Researcher: The target is a helix-turn-helix transcriptional regulator from Microthrix, possibly just one domain: MRAPSCRTTRVTLSVGYGLGGWCRLRSAVVARDRTRDRAVAEAFGARVRELRLERGMTQEGLAEAAEVHATFVSNLERGYRVPSLPTVLRVAAGLGVSAGRLVDGIEA

The starting binder is an antibody Fv, numbered sequentially along each chain: VH: QVQLVESGGGVVQPGRSLRLSCAASGFTISKYEMHWVRQAPGKGLEWVALIWLNSGNKYYSDSVKGRFTISRDNSKNTLYLQLKSLRPDDTAVYYCVGRSFGFSPGNYFHWGQGTLVTVSS VL: DIQMTQSPSSLSASIGDRVTITCRASRHSRLFFNWYQHKPGRAPKLLIYEADSLQAGVPSRFSGSGSGTDFTFTISSLQPEDFATYYCQQDLFRSLAFGGGTKVDIK

Here is the predicted structure of the unmutated complex.
Amino acid sequence: MRAPSCRTTRVTLSVGYGLGGWCRLRSAVVARDRTRDRAVAEAFGARVRELRLERGMTQEGLAEAAEVHATFVSNLERGYRVPSLPTVLRVAAGLGVSAGRLVDGIEA
Amino acid sequence: QVQLVESGGGVVQPGRSLRLSCAASGFTISKYEMHWVRQAPGKGLEWVALIWLNSGNKYYSDSVKGRFTISRDNSKNTLYLQLKSLRPDDTAVYYCVGRSFGFSPGNYFHWGQGTLVTVSS
Amino acid sequence: DIQMTQSPSSLSASIGDRVTITCRASRHSRLFFNWYQHKPGRAPKLLIYEADSLQAGVPSRFSGSGSGTDFTFTISSLQPEDFATYYCQQDLFRSLAFGGGTKVDIK
Repeated sequence: MRAPSCRTTRVTLSVGYGLGGWCRLRSAVVARDRTRDRAVAEAFGARVRELRLERGMTQEGLAEAAEVHATFVSNLERGYRVPSLPTVLRVAAGLGVSAGRLVDGIEA
Repeated sequence: QVQLVESGGGVVQPGRSLRLSCAASGFTISKYEMHWVRQAPGKGLEWVALIWLNSGNKYYSDSVKGRFTISRDNSKNTLYLQLKSLRPDDTAVYYCVGRSFGFSPGNYFHWGQGTLVTVSS
Repeated sequence: DIQMTQSPSSLSASIGDRVTITCRASRHSRLFFNWYQHKPGRAPKLLIYEADSLQAGVPSRFSGSGSGTDFTFTISSLQPEDFATYYCQQDLFRSLAFGGGTKVDIK
């Protein structure tokens, strides 16, 4: 891995850990924020992929049905993006399920 | 107001061909999953064929593969089913079915009224 | 062509009876599992979608339940207009699957 963006700091999810207290605090906040966003994005992406495959759709098929680009579906399924509400609605419509069923059990 | 109207059914001899049409209004067929479904007399519903949205990829049941061809003309907003090498067991009411892809849940499929194909000598 | 097992194939019932129809799906897919009513000379009418959700405009005496591959459709109190054939249906990859149907007749 590259050196941390704060060379005088360390990354942690909590205060009081690492070399140099200043970077420790900053890094902990960033890591925690990314972990939550990544977990939501990964859970949503896995759900989209599961339902798409259950329906027997290609990523291109879902992209057409949801009126989004195919690369967007690929990135969404891999968890690279936290979905916006409009994205959730479009994808649910494209899959042929309610938005509530699409997001059920996903925790922020 | 989505409407699907089938036509082109009739009585034909075995081995002959027919072309069924399904005129769509209230939506653009290239943006919909379009199917043909049939029901033989005294039998249940049987899926026949599918043409996918913009890509136009086509899929067929084993019972009709190689004999039937699904197609569409987007400029006329019309779905087609070409029936070749017809057999008596192809006798059925043929339905055009469109699946909407919108934001409203529970609005999955729109059905036409059906058109009757009778294959007999 | 993947087929679904629906039972019974027919039944006779009186007005006011509770009617139960079962269907085994070809695979796990509760969210893509539907029930239709079909009367002669008309197009099939969607009643239940996503296994247990009532389509708008459909009376509350109709209900669906189930998970995995085993699904049940119920009419809680049969009415004169409910004599019809009922089908389970599942969205599949590149196709649709239908049950064999259940004809509900007056007795």

Where do they meet?

Modeller: The site includes the target's Leu51 to Ala65 and Leu89 to Arg101, stretches of helix and loop that mix hydrophobic patches with charged residues such as Glu54, Arg55 and Glu64. All structures and binding outcomes here come from a prediction model, not from measurement.

Researcher: What does VH R99E, in CDR-H3, do?

Modeller: Predicted binding is greatly reduced. VH Arg99 lies against target Arg55 despite their shared positive charge. Glutamate might seem a better partner, but the model cannot place the variant with confidence, suggesting that arginine contributes something that outweighs the repulsion.

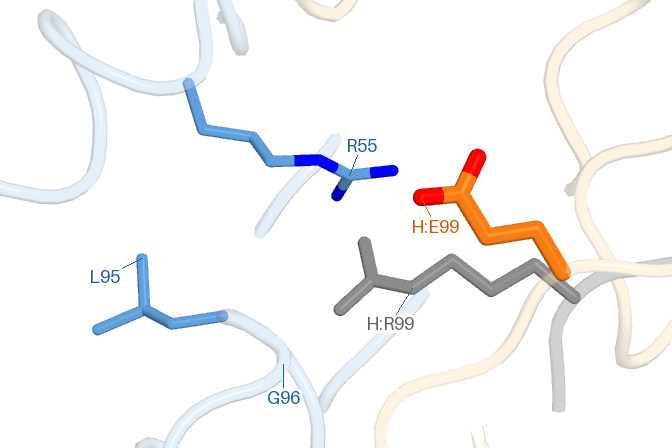
VH R99E overlaid on the earlier pose, with the old side chain gray, the new one orange, and target Arg55, Leu95 and Gly96 blue. Only one of the repeated predictions is pictured each time, with dashes for its possible hydrogen bonds; the description keeps to bonds found in a majority of the models.

Researcher: And VH Y108L, in the same loop?

Modeller: Predicted binding is essentially unchanged. The tyrosine rests on target Gly96, while leucine finds no lasting contact, so that ring contact seems dispensable here. The starting design stays.

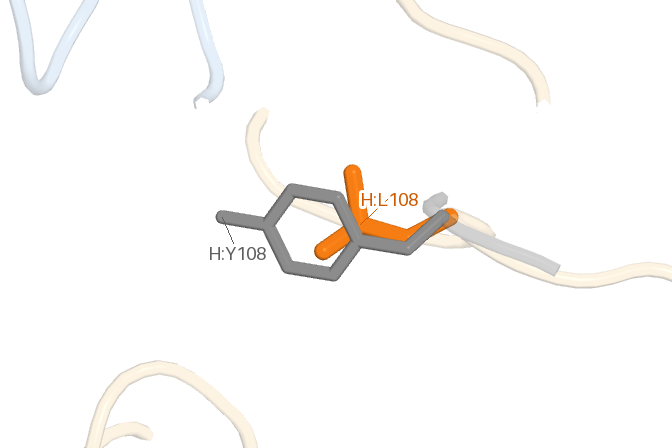
VH Y108L, with the old binder overlaid on the new pose and no target residue close enough to draw.

Researcher: What about VH G102D, also in CDR-H3?

Modeller: By the model, it is about as likely to bind. Glycine only grazes target Ala93, and aspartate makes no consistent contact, so the added charge apparently finds no partner. Glycine stays.

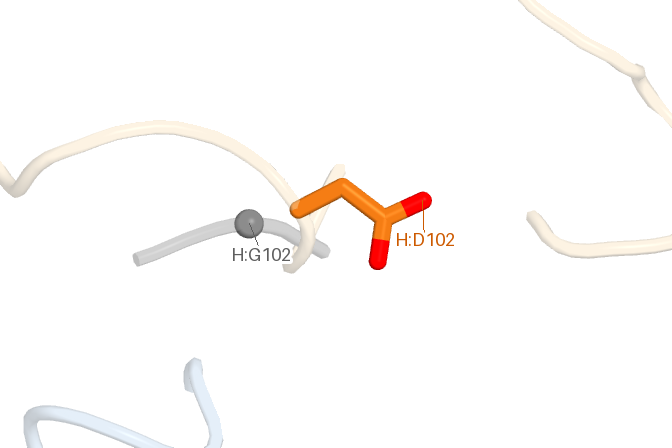
VH G102D, with the old binder overlaid on the new pose and no target residue nearby.

Researcher: How does VL R94K, in CDR-L3, fare?

Modeller: Predicted binding is improved. Neither residue holds a contact with the target, so the effect is probably indirect. Elsewhere, the backbones of VL Asp91 and Phe93 gain hydrogen bonds to target Arg55, and that of VH Ser55 to target Glu64. Lysine may let the loop settle differently. This becomes the best design so far.

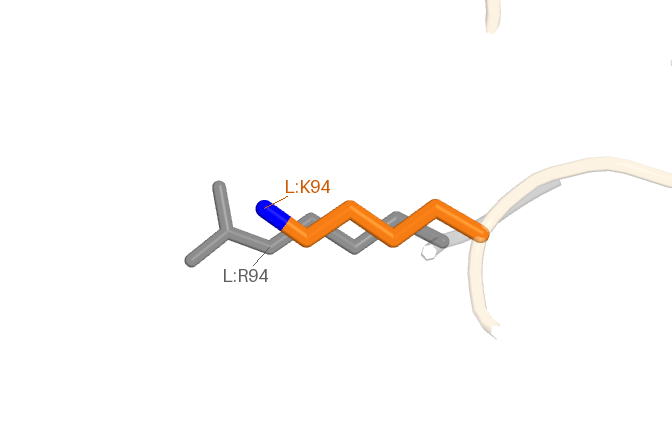
VL R94K, with no target residue close enough to draw.

Researcher: What does VH G102P do on that background?

Modeller: It reduces predicted binding. Proline grazes target Ala93 as glycine does, but VH Trp52, Leu53 and Arg99 lose their packing against target Met57, Ala65 and Arg55, respectively, although VL Phe93 gains contact with target Gly61. Proline's rigid backbone may reshape CDR-H3 and shift VH on the target.

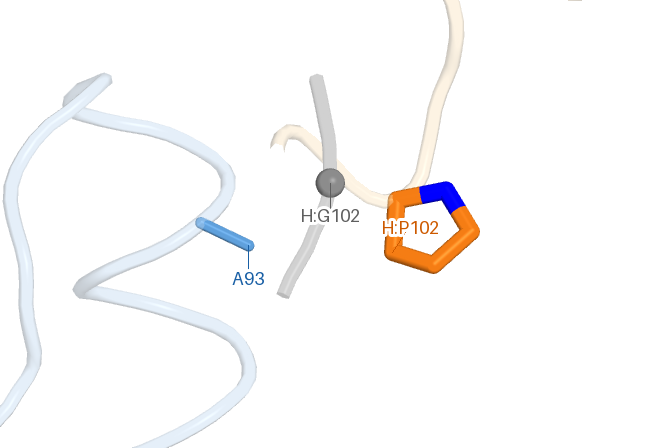
VH G102P beside target Ala93.

Researcher: And VH N54R, in CDR-H2?

Modeller: Predicted binding stays about level. Both residues hydrogen-bond to target Glu64 through their backbone, which may explain why the side chain matters little. VH Arg99 loses its packing against target Arg55 without evident cost. The mutation is not kept.

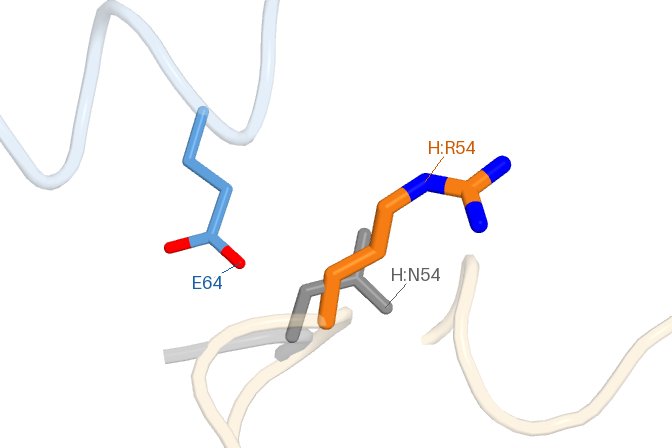
VH N54R beside target Glu64.

Researcher: What happens with VH G102L?

Modeller: Predicted binding is effectively unchanged, and glycine stays. Leucine, too, only brushes target Ala93. Since aspartate and leucine are both tolerated, proline's trouble probably lies in backbone geometry rather than bulk.

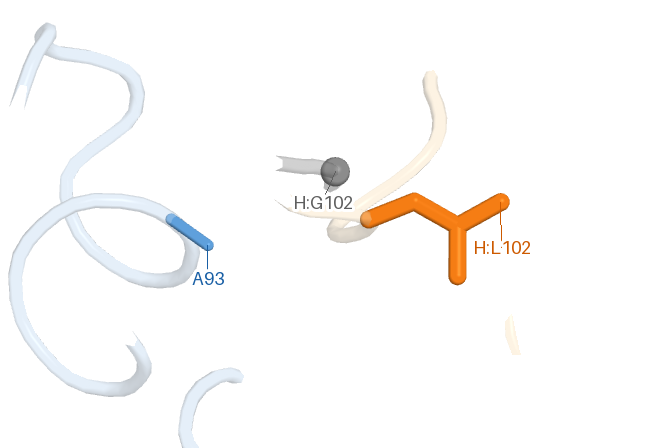
VH G102L beside target Ala93.

Researcher: What about VL R30S, in CDR-L1?

Modeller: The model rates this variant more likely to bind. Arginine sits near target Arg101, positive against positive. Serine removes that pairing and hydrogen-bonds to target Glu54 through both backbone and side chain. VH Arg99 and Tyr108 gain hydrogen bonds to the target backbone at Gly96 and Ser98, and VL Phe32 reaches target Leu51, though VL Asp91 loses its backbone bond to target Arg55. Less repulsion and a small polar side chain plausibly allow a closer fit. It joins VL R94K in the best design so far.

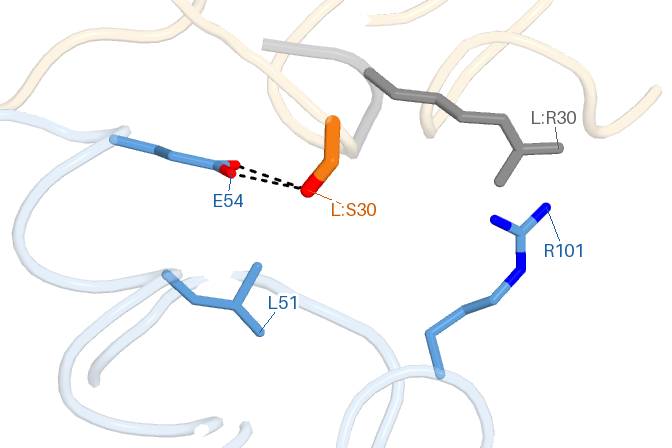
VL R30S with target Leu51, Glu54 and Arg101.

Researcher: How does VL E50Y, in CDR-L2, turn out?

Modeller: Predicted binding is sharply reduced. Glutamate forms a salt bridge with target Arg101 and hydrogen bonds with target Ser98. With tyrosine, no reliable arrangement emerges; a bulky, neutral ring presumably cannot sustain that polar network.

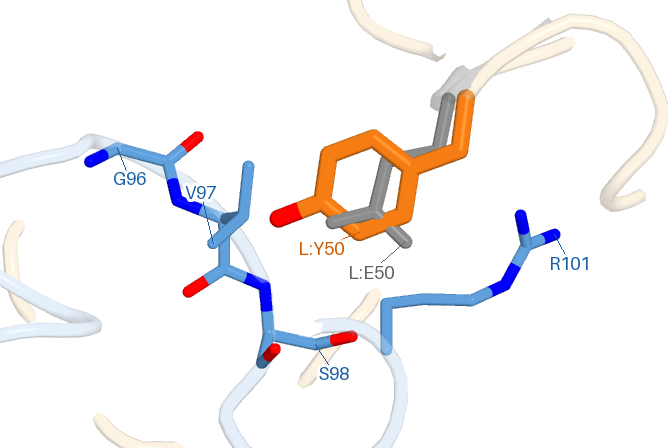
VL E50Y overlaid on the earlier pose, with target Gly96, Val97, Ser98 and Arg101.

Researcher: And VL F32Y, in CDR-L1?

Modeller: It is far less likely to bind, by the model. Phenylalanine nestles among target Leu51, Glu54, Arg55 and Val97, whereas the variant's placement is uncertain. Tyrosine adds only a hydroxyl, so this pocket may lack the room or a hydrogen-bond partner for it.

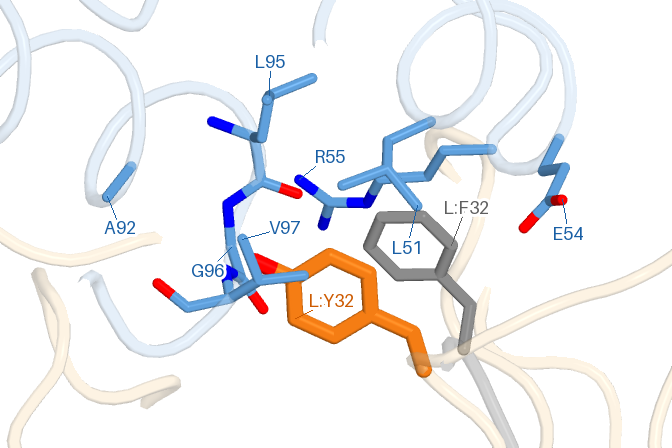
VL F32Y overlaid on the earlier pose, with target residues including Leu51, Glu54, Arg55 and Val97.

Researcher: What does VH R99L do?

Modeller: It greatly reduces predicted binding. Leucine removes the like charge beside target Arg55, but its side chain cannot make arginine's hydrogen bond to the backbone of target Gly96, and the model finds no convincing complex. With glutamate also disfavored, arginine's reach and hydrogen-bond donors may be what this position needs.

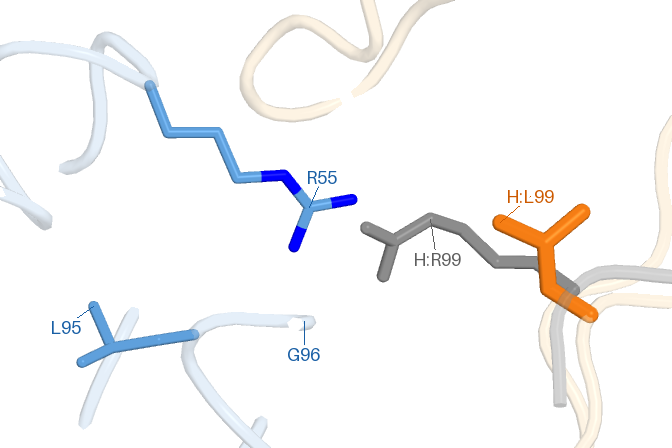
VH R99L overlaid on the earlier pose, with target Arg55, Leu95 and Gly96.

Researcher: What about VH L53I in CDR-H2 together with VL F93Y in CDR-L3?

Modeller: Predicted binding is improved. VH Leu53 touches target Ala65, while isoleucine, branching nearer the backbone, also lies against target Glu64. VL Tyr93 keeps phenylalanine's backbone bond to target Arg55 and its packing against target Gly56 and Met57. The broader isoleucine contact may help, but neither mutation appears alone, so the credit cannot be divided. Both enter the best design so far.

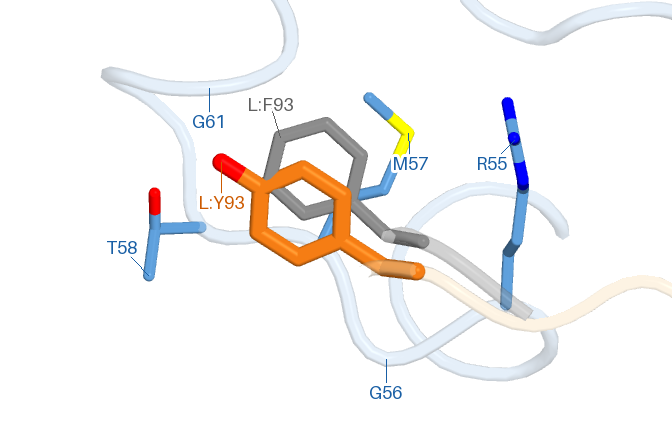
VL F93Y with target Arg55, Gly56, Met57, Thr58 and Gly61.

Researcher: And VH R99T together with VL F32L?

Modeller: By the model, this pair is much less likely to bind, with no dependable pose. Threonine is probably too short for arginine's bond to target Gly96, and leucine may underfill the space the ring occupies among target Leu51, Glu54, Arg55, Leu95 and Val97. Either or both could be responsible.

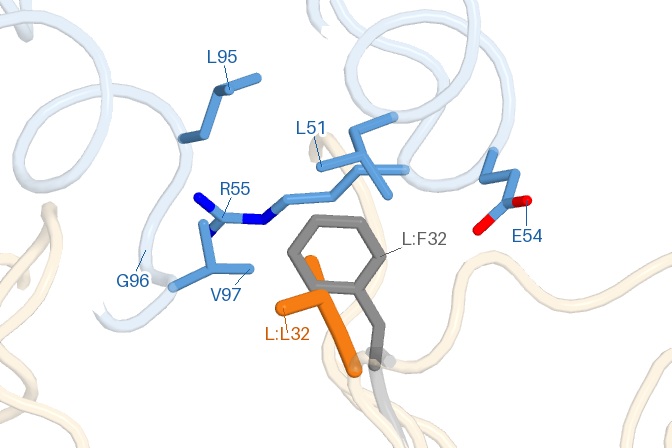
VL F32L overlaid on the earlier pose, with target Leu51, Glu54, Arg55, Leu95, Gly96 and Val97.

Researcher: What happens with VL S30R, restoring the starting residue?

Modeller: Predicted binding is reduced. Arginine keeps the backbone hydrogen bond to target Glu54 but loses serine's side-chain bond and again brings positive charge near target Arg101. VL His28 also stops packing against that glutamate, while VL Leu31 gains a backbone bond to it. This supports the earlier reading, and serine stays.

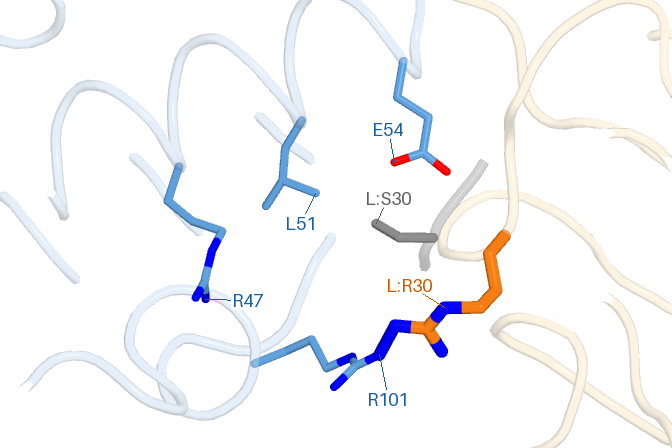
VL S30R with target Arg47, Leu51, Glu54 and Arg101.

Researcher: How does VH E33F, in CDR-H1, fare?

Modeller: Predicted binding is greatly reduced. A salt bridge to target Arg55 gives way to a ring that merely skims target Ala65. VH Trp52 and Ser55 lose hydrogen bonds to target Glu64, and VH Phe101 leaves target Ala65, though VH Asn54 now meets target Glu67. The salt bridge probably helps hold this side of the interface in place.

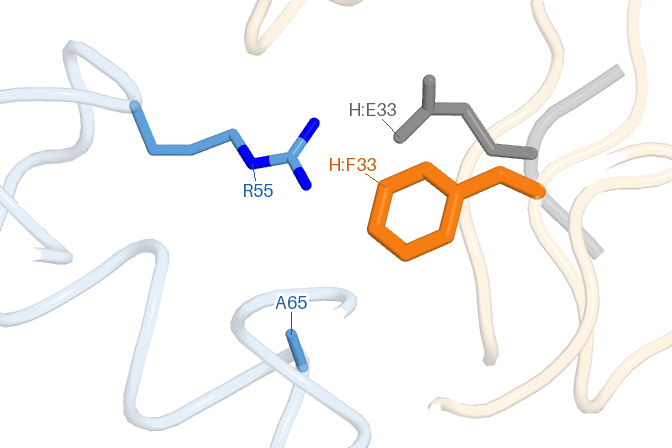
VH E33F with target Arg55 and Ala65.

Researcher: Which design is best overall?

Modeller: The one carrying VH L53I with VL R30S, F93Y and R94K. Its predicted binding is greatly improved over the start, with moderate confidence in the interface. Its sequence is: VH: QVQLVESGGGVVQPGRSLRLSCAASGFTISKYEMHWVRQAPGKGLEWVALIWINSGNKYYSDSVKGRFTISRDNSKNTLYLQLKSLRPDDTAVYYCVGRSFGFSPGNYFHWGQGTLVTVSS VL: DIQMTQSPSSLSASIGDRVTITCRASRHSSLFFNWYQHKPGRAPKLLIYEADSLQAGVPSRFSGSGSGTDFTFTISSLQPEDFATYYCQQDLYKSLAFGGGTKVDIK

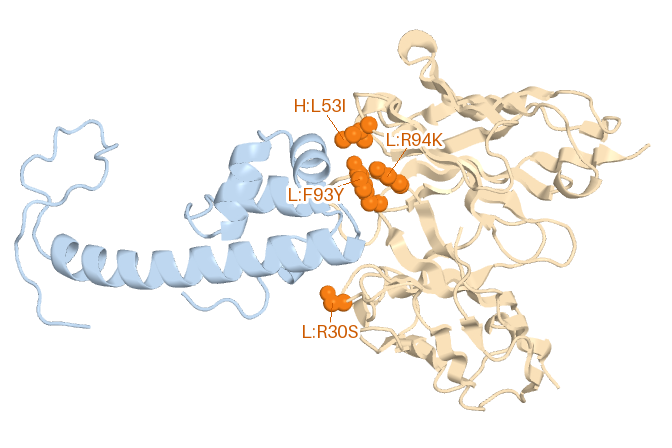
The final complex, with the target pale blue, the binder pale orange and side chains that differ from the start as orange spheres.

Researcher: So what does this target want from a binder?

Modeller: The predictions favor acidic partners for its arginines: VH Glu33 and VL Asp91 for target Arg55, and VL Glu50 and Asp52 for target Arg101. They favor phenylalanine at VL 32, against target Leu51 and Val97, and a small hydrogen-bonding residue, VL Ser30, beside target Glu54. VH Arg99 is preferred despite the nearby positive charge, perhaps for its reach to the target backbone. VH Ile53 and VL Tyr93 are favored as a pair, and VL Lys94 without direct contact.

They disfavor replacing VH Glu33 or VL Glu50 with aromatic rings, shortening VH Arg99, adding a hydroxyl to VL Phe32, placing arginine at VL 30, and putting proline at the otherwise tolerant VH 102.